An antibody Fv against an MftR C-terminal domain

A tryptophan on a loop of the target, flanked by acidic residues, was the most distinctive feature of this binding site. Beside it lay a helical surface of hydrophobic and small polar side chains. The target was an MftR C-terminal domain-containing protein from Mycobacteriaceae, possibly a single domain of it, and the binder was an antibody Fv. All structures and binding changes described here came from a computational model, and none was observed experimentally.

Target sequence: MDSTFRFLGADAAELLDEFLGRRHPDLRERVRRSGTVPASDAELIMVALSEELTNNLDEDWEPAGYGRTVSAVMAAFNRTRIAEWP

Starting design: VH: EVQLQQSGAELVKPGASVKLSCTASGFTYKGKQMHWVKQRPEQGLEWIGRINPSSGSTKYDPKFQGKATITADTSSNAAYLQLSSLTSEDTAVYFCARLLPDFDYWGQGTLVTVSS VL: DIVLTQSPASLAVSLGQRATISCRASESVSSLLINLLHWYQQKPGQPPKLLIYRASTLASGIPTRFSGSGSRTDFTLTINPVEADDVATYYCQQIRGGLRAFGGGTKLEIK

Co-folded model of the target and the binder:
């Protein structure tokens, strides 16, 4: 998997990189150094995004505000992850 | 001291309607969803629906569309469940509840008995 | 409509032993690794009480002898060790699109 996340498009890739820098800096640094994202790190990124999403749900358990952005990035990231490691 | 106080038991005839109340104390009801749950004698729980009292927005389980109407009055900190065209299948305890992500509050339940 | 099937319908467990309760959904209740599946306890003559939310997270004030696991369609509530205070009926609940549905319940008794 491309460690620059270009497959997400520019805005989503920047958001994912900024999110990892805030919440998971060791993971971000490992991904940047290796130049590729192995399946195990892609799974950790999914878990991290899931945690962020759960903190941004409304009383109907639907994404709200920032949570809608996290949900969209997570869905796009997951499509590439599933395509790469079926 | 958050409490949900429900109205008293109802004995009603088939074909009638009934309106149950749930009054919140210890917090402002405004802006917080209220849920209604049915439990027939010695049976399981059935979610009826919920209301957001700030917007008046409601959602219902499809099985209760046309049977149940949920309303709220933020000035009295109350939510209401109206049941129409009552049959013996509507004989149950009806709970109101606040269902938050990590905790819940429930009323004591109101028994509705539909009897000819 | 997602149908939740709980098993067994009832079980009797000795004090100090493990109880295992199953909830199976007719369709996945998971979205993007979020399991919108909750567990409730209802003691006789009382309203229900939340035990576990999002399949595996304990609600406030719930003892760690309660645990939840599972994903997608298959979920488990475990009580270990069982205590006398655990005599109750246990319900799973799913949420999708702001709609909620309960399972049929599992009655736990002390043997």
């Amino acid at each position: 998997m491309d460690s620059t996340f270009r497959f997400l498009g520019a805005d989503a890739a920047e958001l994912l990189d900024e999110f990892l820098g805030r919440r998971h800096p060791d993971l971000r640094e490992r991904v940047r150094r290796s130049g590729t994202v192995p399946a195990s790190d892609a799974e950790l990124i999914m878990v991290a995004l899931s945690e962020e999403l759960t903190n941004n749900l409304d009383e109907d358990w639907e994404p709200a505000g920032y949570g809608r952005t996290v949900s969209a990035v997570m869905a796009a990231f997951n499509r590439t992850r599933i395509a790469e490691w079926p | 001291e958050v409490q949900l106080q429900q109205s008293g038991a109802e004995l009603v005839k088939p074909g009638a309607s009934v309106k149950l109340s749930c009054t919140a104390s210890g917090f402002t009801y405004k802006g917080k969803q209220m849920h209604w749950v049915k439990q027939r004698p010695e049976q399981g729980l059935e979610w009826i629906g919920r209301i957001n009292p700030s917007s008046g927005s409601t959602k219902y389980d499809p099985k209760f569309q046309g049977k149940a109407t949920i309303t709220a009055d933020t000035s009295s900190n109350a939510a209401y469940l109206q049941l129409s065209s009552l049959t013996s299948e509507d004989t149950a305890v009806y709970f109101c509840a606040r269902l938050l992500p990590d905790f819940d509050y429930w009323g004591q339940g109101t028994l509705v008995t539909v009897s000819s | 409509d997602i149908v939740l099937t709980q098993s067994p319908a009832s079980l009797a467990v000795s004090l100090g032993q493990r109880a295992t309760i199953s909830c199976r959904a007719s369709e996945s209740v998971s979205s993007l690794l979020i399991n919108l599946l909750h567990w409730y306890q209802q003691k006789p003559g009382q309203p229900p009480k939340l035990l576990i939310y999002r399949a595996s997270t304990l609600a406030s004030g719930i003892p760690t002898r309660f645990s939840g696991s599972g994903s997608r369609t298959d979920f488990t509530l475990t009580i270990n060790p069982v205590e006398a205070d655990d005599v109750a009926t246990y319900y799973c609940q799913q949420i999708r699109g702001g709609l909620r549905a309960f399972g049929g319940g599992t009655k736990l008794e002390i043997k």

Residues are numbered sequentially along each chain, without an antibody numbering scheme. Those marked heavy or light belong to the binder.

At the start, the target's tryptophan, Trp61, was surrounded by heavy Pro101 and light Leu36, His38, Arg54 and Ile95. Heavy Arg98 and Arg50 formed salt bridges with the target's Glu59 and Asp60, respectively, and heavy Gln33 hydrogen-bonded to both acids. Light Leu32, Leu33 and Ile34, in CDR-L1, lay against the helices. Each round tested a substitution on the best design so far.

In the first round, light Tyr53→Asp left predicted binding about the same. This framework tyrosine had only grazed the target's Trp61, and the aspartate made no lasting contact, so the ring probably contributed little. Elsewhere, light Leu32 gained a contact with the target's Ser71. The substitution was not kept.

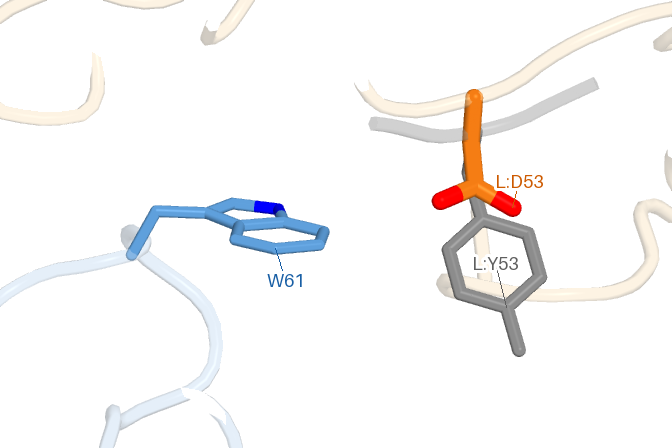
Light Tyr53→Asp near the target's Trp61, with the old side chain in gray, the new one in orange and target residues in blue. Here and below, any dashes link polar atoms that lie close in one sampled model; some don't hold up in repeat predictions, and the text doesn't count them.

Light Gly98→Arg was predicted to impair binding and was dropped. The glycine, in CDR-L3, had brushed the target's Asp60 and Glu62. An arginine might seem a natural partner for those acids, but the model could not place this variant reliably. The loop may have needed glycine's small size or backbone freedom.

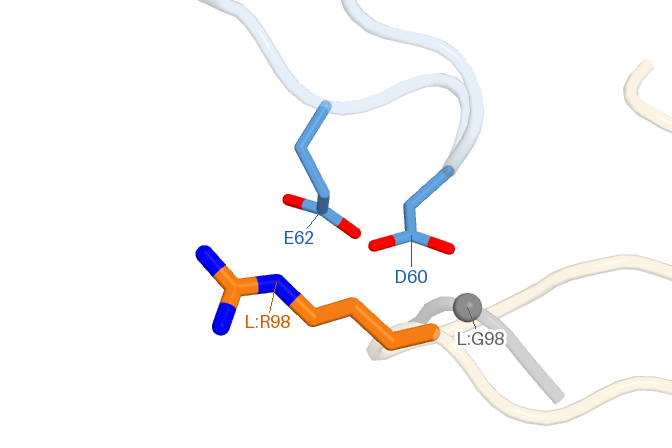
Light Gly98→Arg with the target's Asp60 and Glu62.

With light Ile95→Val, the modelled interface improved, and this became the best design so far. Both residues rested against the target's Trp61 from CDR-L3, so the contacts did not explain the gain. Valine keeps isoleucine's branched, hydrophobic character with one carbon fewer, and may have fitted more comfortably beside the ring.

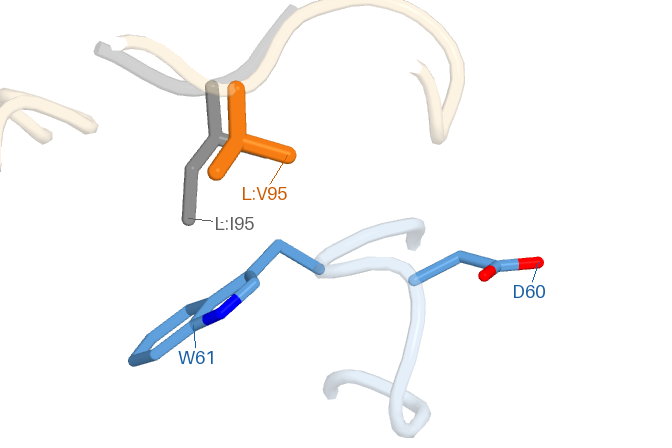
Light Ile95→Val with the target's Asp60 and Trp61.

Light Leu36→His ranked worse, so leucine stayed. This CDR-L1 position touched the target's Trp61 before and after the change. The more polar, flat imidazole was presumably a poorer partner here than an aliphatic side chain, which shows that a contact can survive while its quality falls.

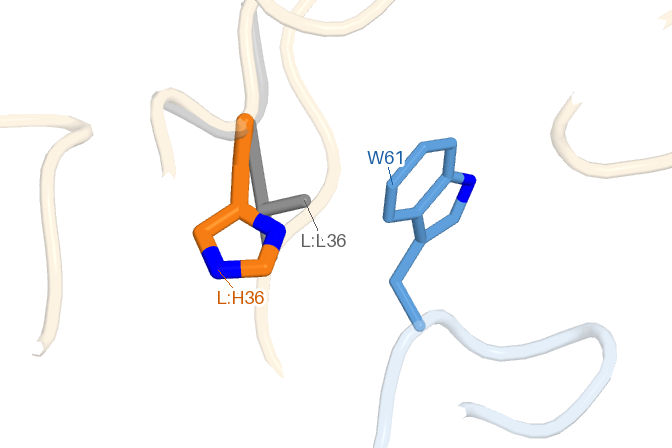
Light Leu36→His beside the target's Trp61.

Predicted binding was far weaker after light Leu32→Val, which was discarded. In the best design so far, the leucine lay against the target's Leu53, Ser71 and Met74, with a backbone hydrogen bond to Ser50. The valine variant had no trustworthy pose from which to read contacts. Being shorter and branched next to the backbone, valine may have been unable to reach across this patch.

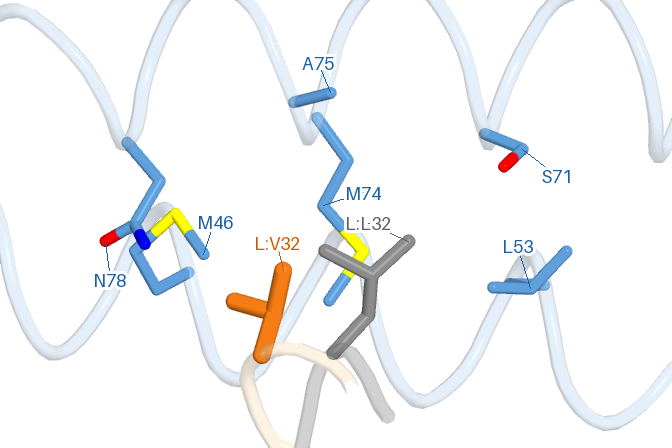
Light Leu32→Val with the target's Met46, Leu53, Ser71, Met74, Ala75 and Asn78.

The modelled interface deteriorated sharply with light Ile34→Tyr, and isoleucine was retained. It had nestled against the target's Leu53 and Thr54, whereas the tyrosine variant could not be positioned with confidence. A long aromatic side chain was plausibly too bulky for a spot so close to the helix.

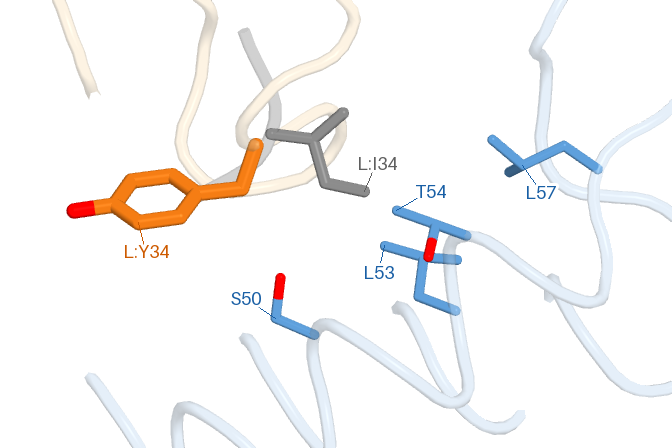
Light Ile34→Tyr with the target's Ser50, Leu53, Thr54 and Leu57.

Heavy Gly31→Ser made no appreciable difference to predicted binding and was not adopted. Glycine and serine alike only skimmed the target's Glu59 from CDR-H1, so the added hydroxyl apparently found nothing useful to do.

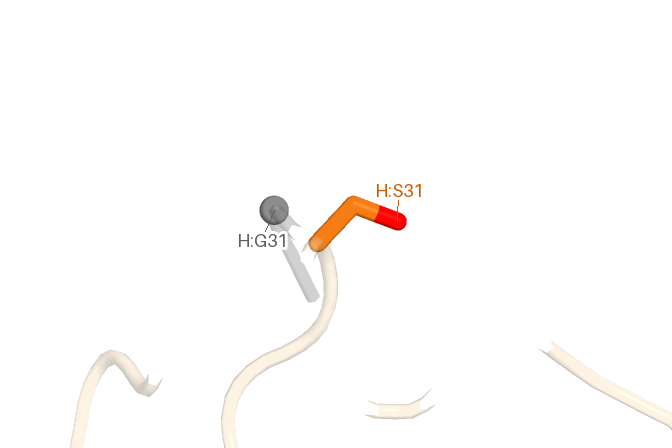
Heavy Gly31→Ser, with no target residue close enough to be drawn.

Light Leu32→Gln was predicted to improve binding and was carried forward alongside light Val95. The glutamine preserved the backbone hydrogen bond to the target's Ser50 and the contacts with Leu53, Ser71 and Met74. It also added hydrogen bonds to the side chain and backbone of Ser71. The likely lesson was that this patch suited a side chain with a nonpolar stem to cover the hydrophobic residues and a polar tip to meet the serine.

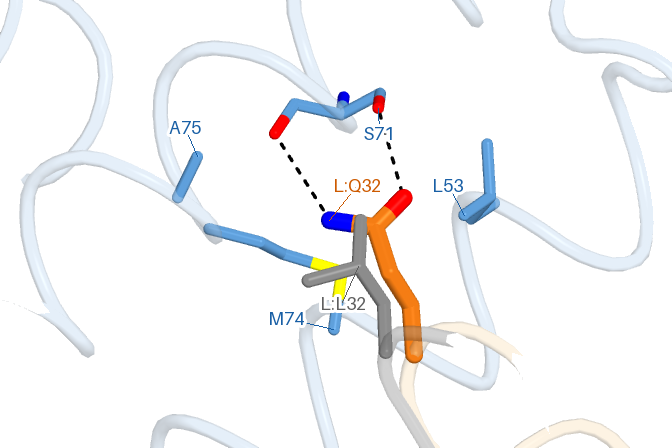
Light Leu32→Gln with the target's Leu53, Ser71, Met74 and Ala75.

Light Gln32→Glu ranked far worse, and glutamine remained. No dependable pose emerged to compare with glutamine's hydrogen bonds to the target's Ser71. The two side chains have nearly the same shape, but glutamate is charged and cannot normally donate a hydrogen bond. Since leucine had been tolerated without such bonds, the larger cost was probably burying a negative charge beside the target's Leu53 and Met74.

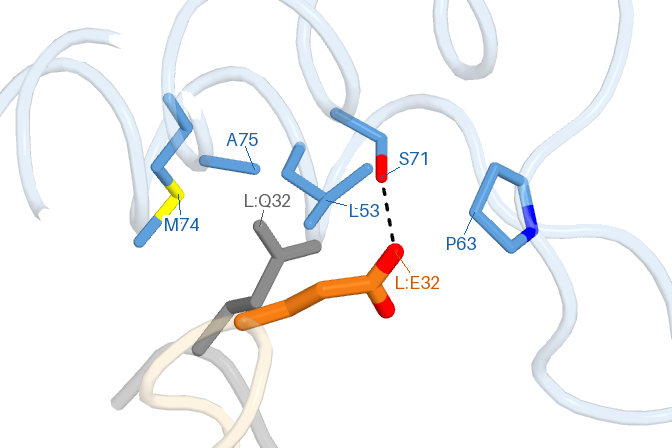
Light Gln32→Glu with the target's Leu53, Pro63, Ser71, Met74 and Ala75.

After light Ser30→Thr, predicted binding was much stronger, and the variant became the best design so far. Neither residue held a steady contact with the target, so the contacts offered no explanation. Threonine's extra methyl group might have steadied CDR-L1 just ahead of its binding residues, but that is conjecture.

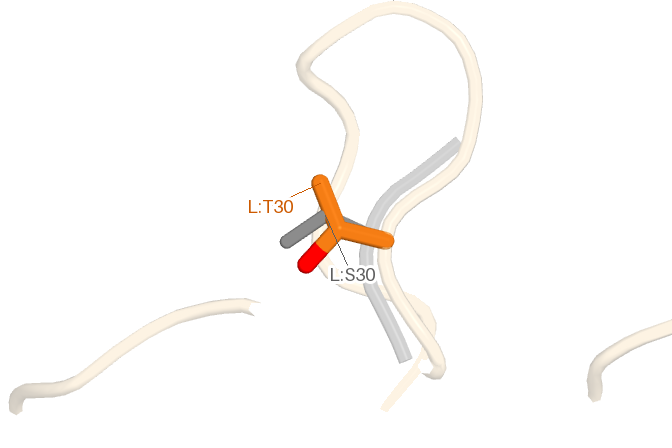
Light Ser30→Thr, with no target residue near enough to be shown.

Light Ser31→Phe improved the modelled interface and was also kept. The serine had made no persistent contact, while the phenylalanine reached the target's Pro63. Aromatic rings often stack well against proline, and this extra nonpolar contact was a plausible source of the gain.

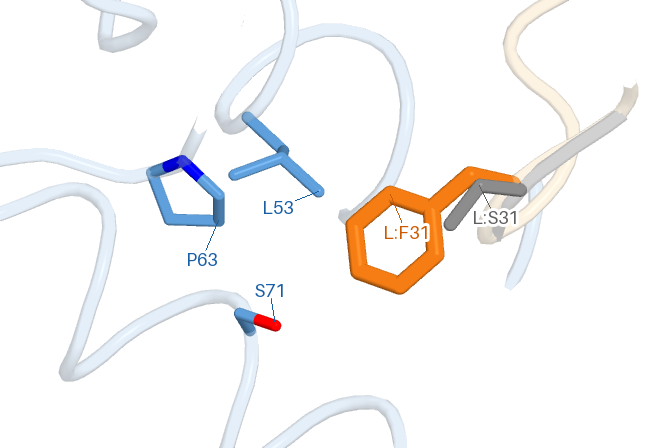
Light Ser31→Phe with the target's Leu53, Pro63 and Ser71.

Heavy Ser57→Asp ranked about level with the best design so far, which stood. Neither residue at this CDR-H2 position engaged the target, and the new charge was probably too far from the acidic loop to matter.

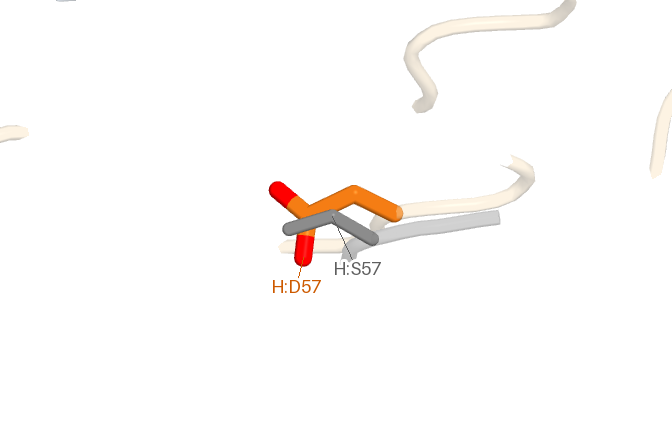
Heavy Ser57→Asp, with no target residue within drawing range.

Light Gln32→Val was predicted to impair binding severely and was set aside. Of glutamine's partners on the target, valine retained only Met74, losing Leu53 and the hydrogen bonds to Ser50 and Ser71. Neighbouring light Leu33 also lost touch with the target's Val47. This supported the earlier inference that valine was too short here, and suggested that the disturbance spread along the loop.

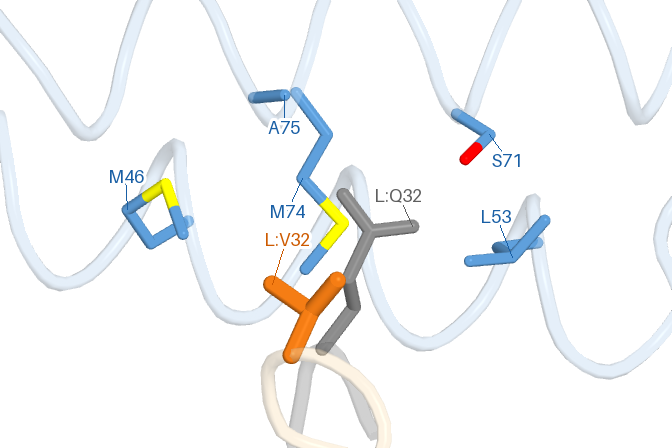
Light Gln32→Val with the target's Met46, Leu53, Ser71, Met74 and Ala75.

Predicted binding hardly moved with heavy Tyr29→Ser, which was not retained. Neither side chain made a stable target contact from this CDR-H1 position. The salt bridge between heavy Arg98 and the target's Glu59 disappeared in this model, hinting that this particular pairing was not essential.

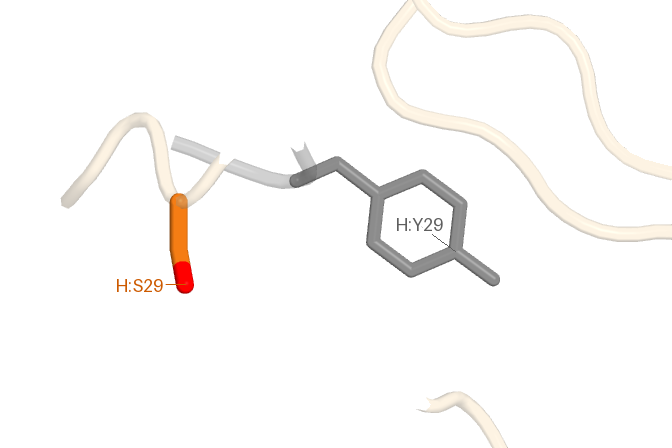
Heavy Tyr29→Ser, with the old binder laid onto the new pose and no target residue close enough to be drawn.

Heavy Asn52→Asp left the ranking essentially unchanged and was not kept. Both residues, in CDR-H2, lacked a steady partner on the target, which may be why the added charge had so little effect.

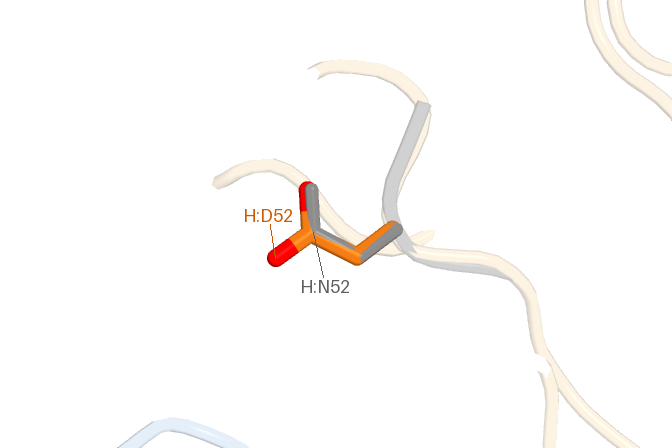
Heavy Asn52→Asp, with no target residue near enough to be drawn.

The best design overall carried light Ser30→Thr + Ser31→Phe + Leu32→Gln + Ile95→Val, with the heavy chain unchanged. It ranked far better than the start, and its interface was predicted with confidence. In its model, heavy Lys59 also formed salt bridges with the target's Asp60 and Glu62, and light Arg100 hydrogen-bonded to the backbone of the target's Glu59. Neither contact could be credited to a particular substitution.

Final design: VH: EVQLQQSGAELVKPGASVKLSCTASGFTYKGKQMHWVKQRPEQGLEWIGRINPSSGSTKYDPKFQGKATITADTSSNAAYLQLSSLTSEDTAVYFCARLLPDFDYWGQGTLVTVSS VL: DIVLTQSPASLAVSLGQRATISCRASESVTFQLINLLHWYQQKPGQPPKLLIYRASTLASGIPTRFSGSGSRTDFTLTINPVEADDVATYYCQQVRGGLRAFGGGTKLEIK

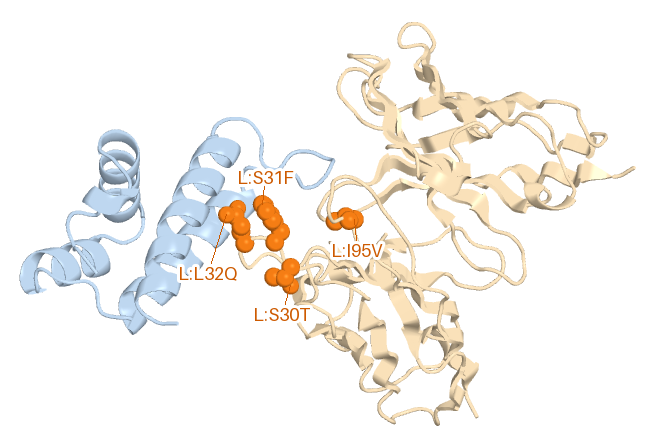
The whole final complex, with the target in pale blue, the binder in pale orange and the side chains that differ from the start as orange spheres.

Around the target's Trp61, the predictions favored compact aliphatic side chains at light Val95 and Leu36, alongside light His38, light Arg54 and heavy Pro101. The target's Glu59, Asp60 and Glu62 were met by basic and polar partners in heavy Arg50, Lys59, Arg98 and Gln33, although these were never substituted. On the helices, the favored arrangement had light Leu33 and Ile34 covering hydrophobic surface, and a long, neutral side chain at light 32, best of all a glutamine bonding to the target's Ser71. An aromatic ring at light 31 suited the target's Pro63, and threonine was preferred at light 30 for reasons that remained unclear.

The predictions argued against a short branched or acidic residue at light 32, a bulky aromatic at light 34, histidine at light 36 and arginine in place of light Gly98. The peripheral heavy-chain substitutions tried offered no predicted benefit, and the favored changes all lay in CDR-L1 and CDR-L3.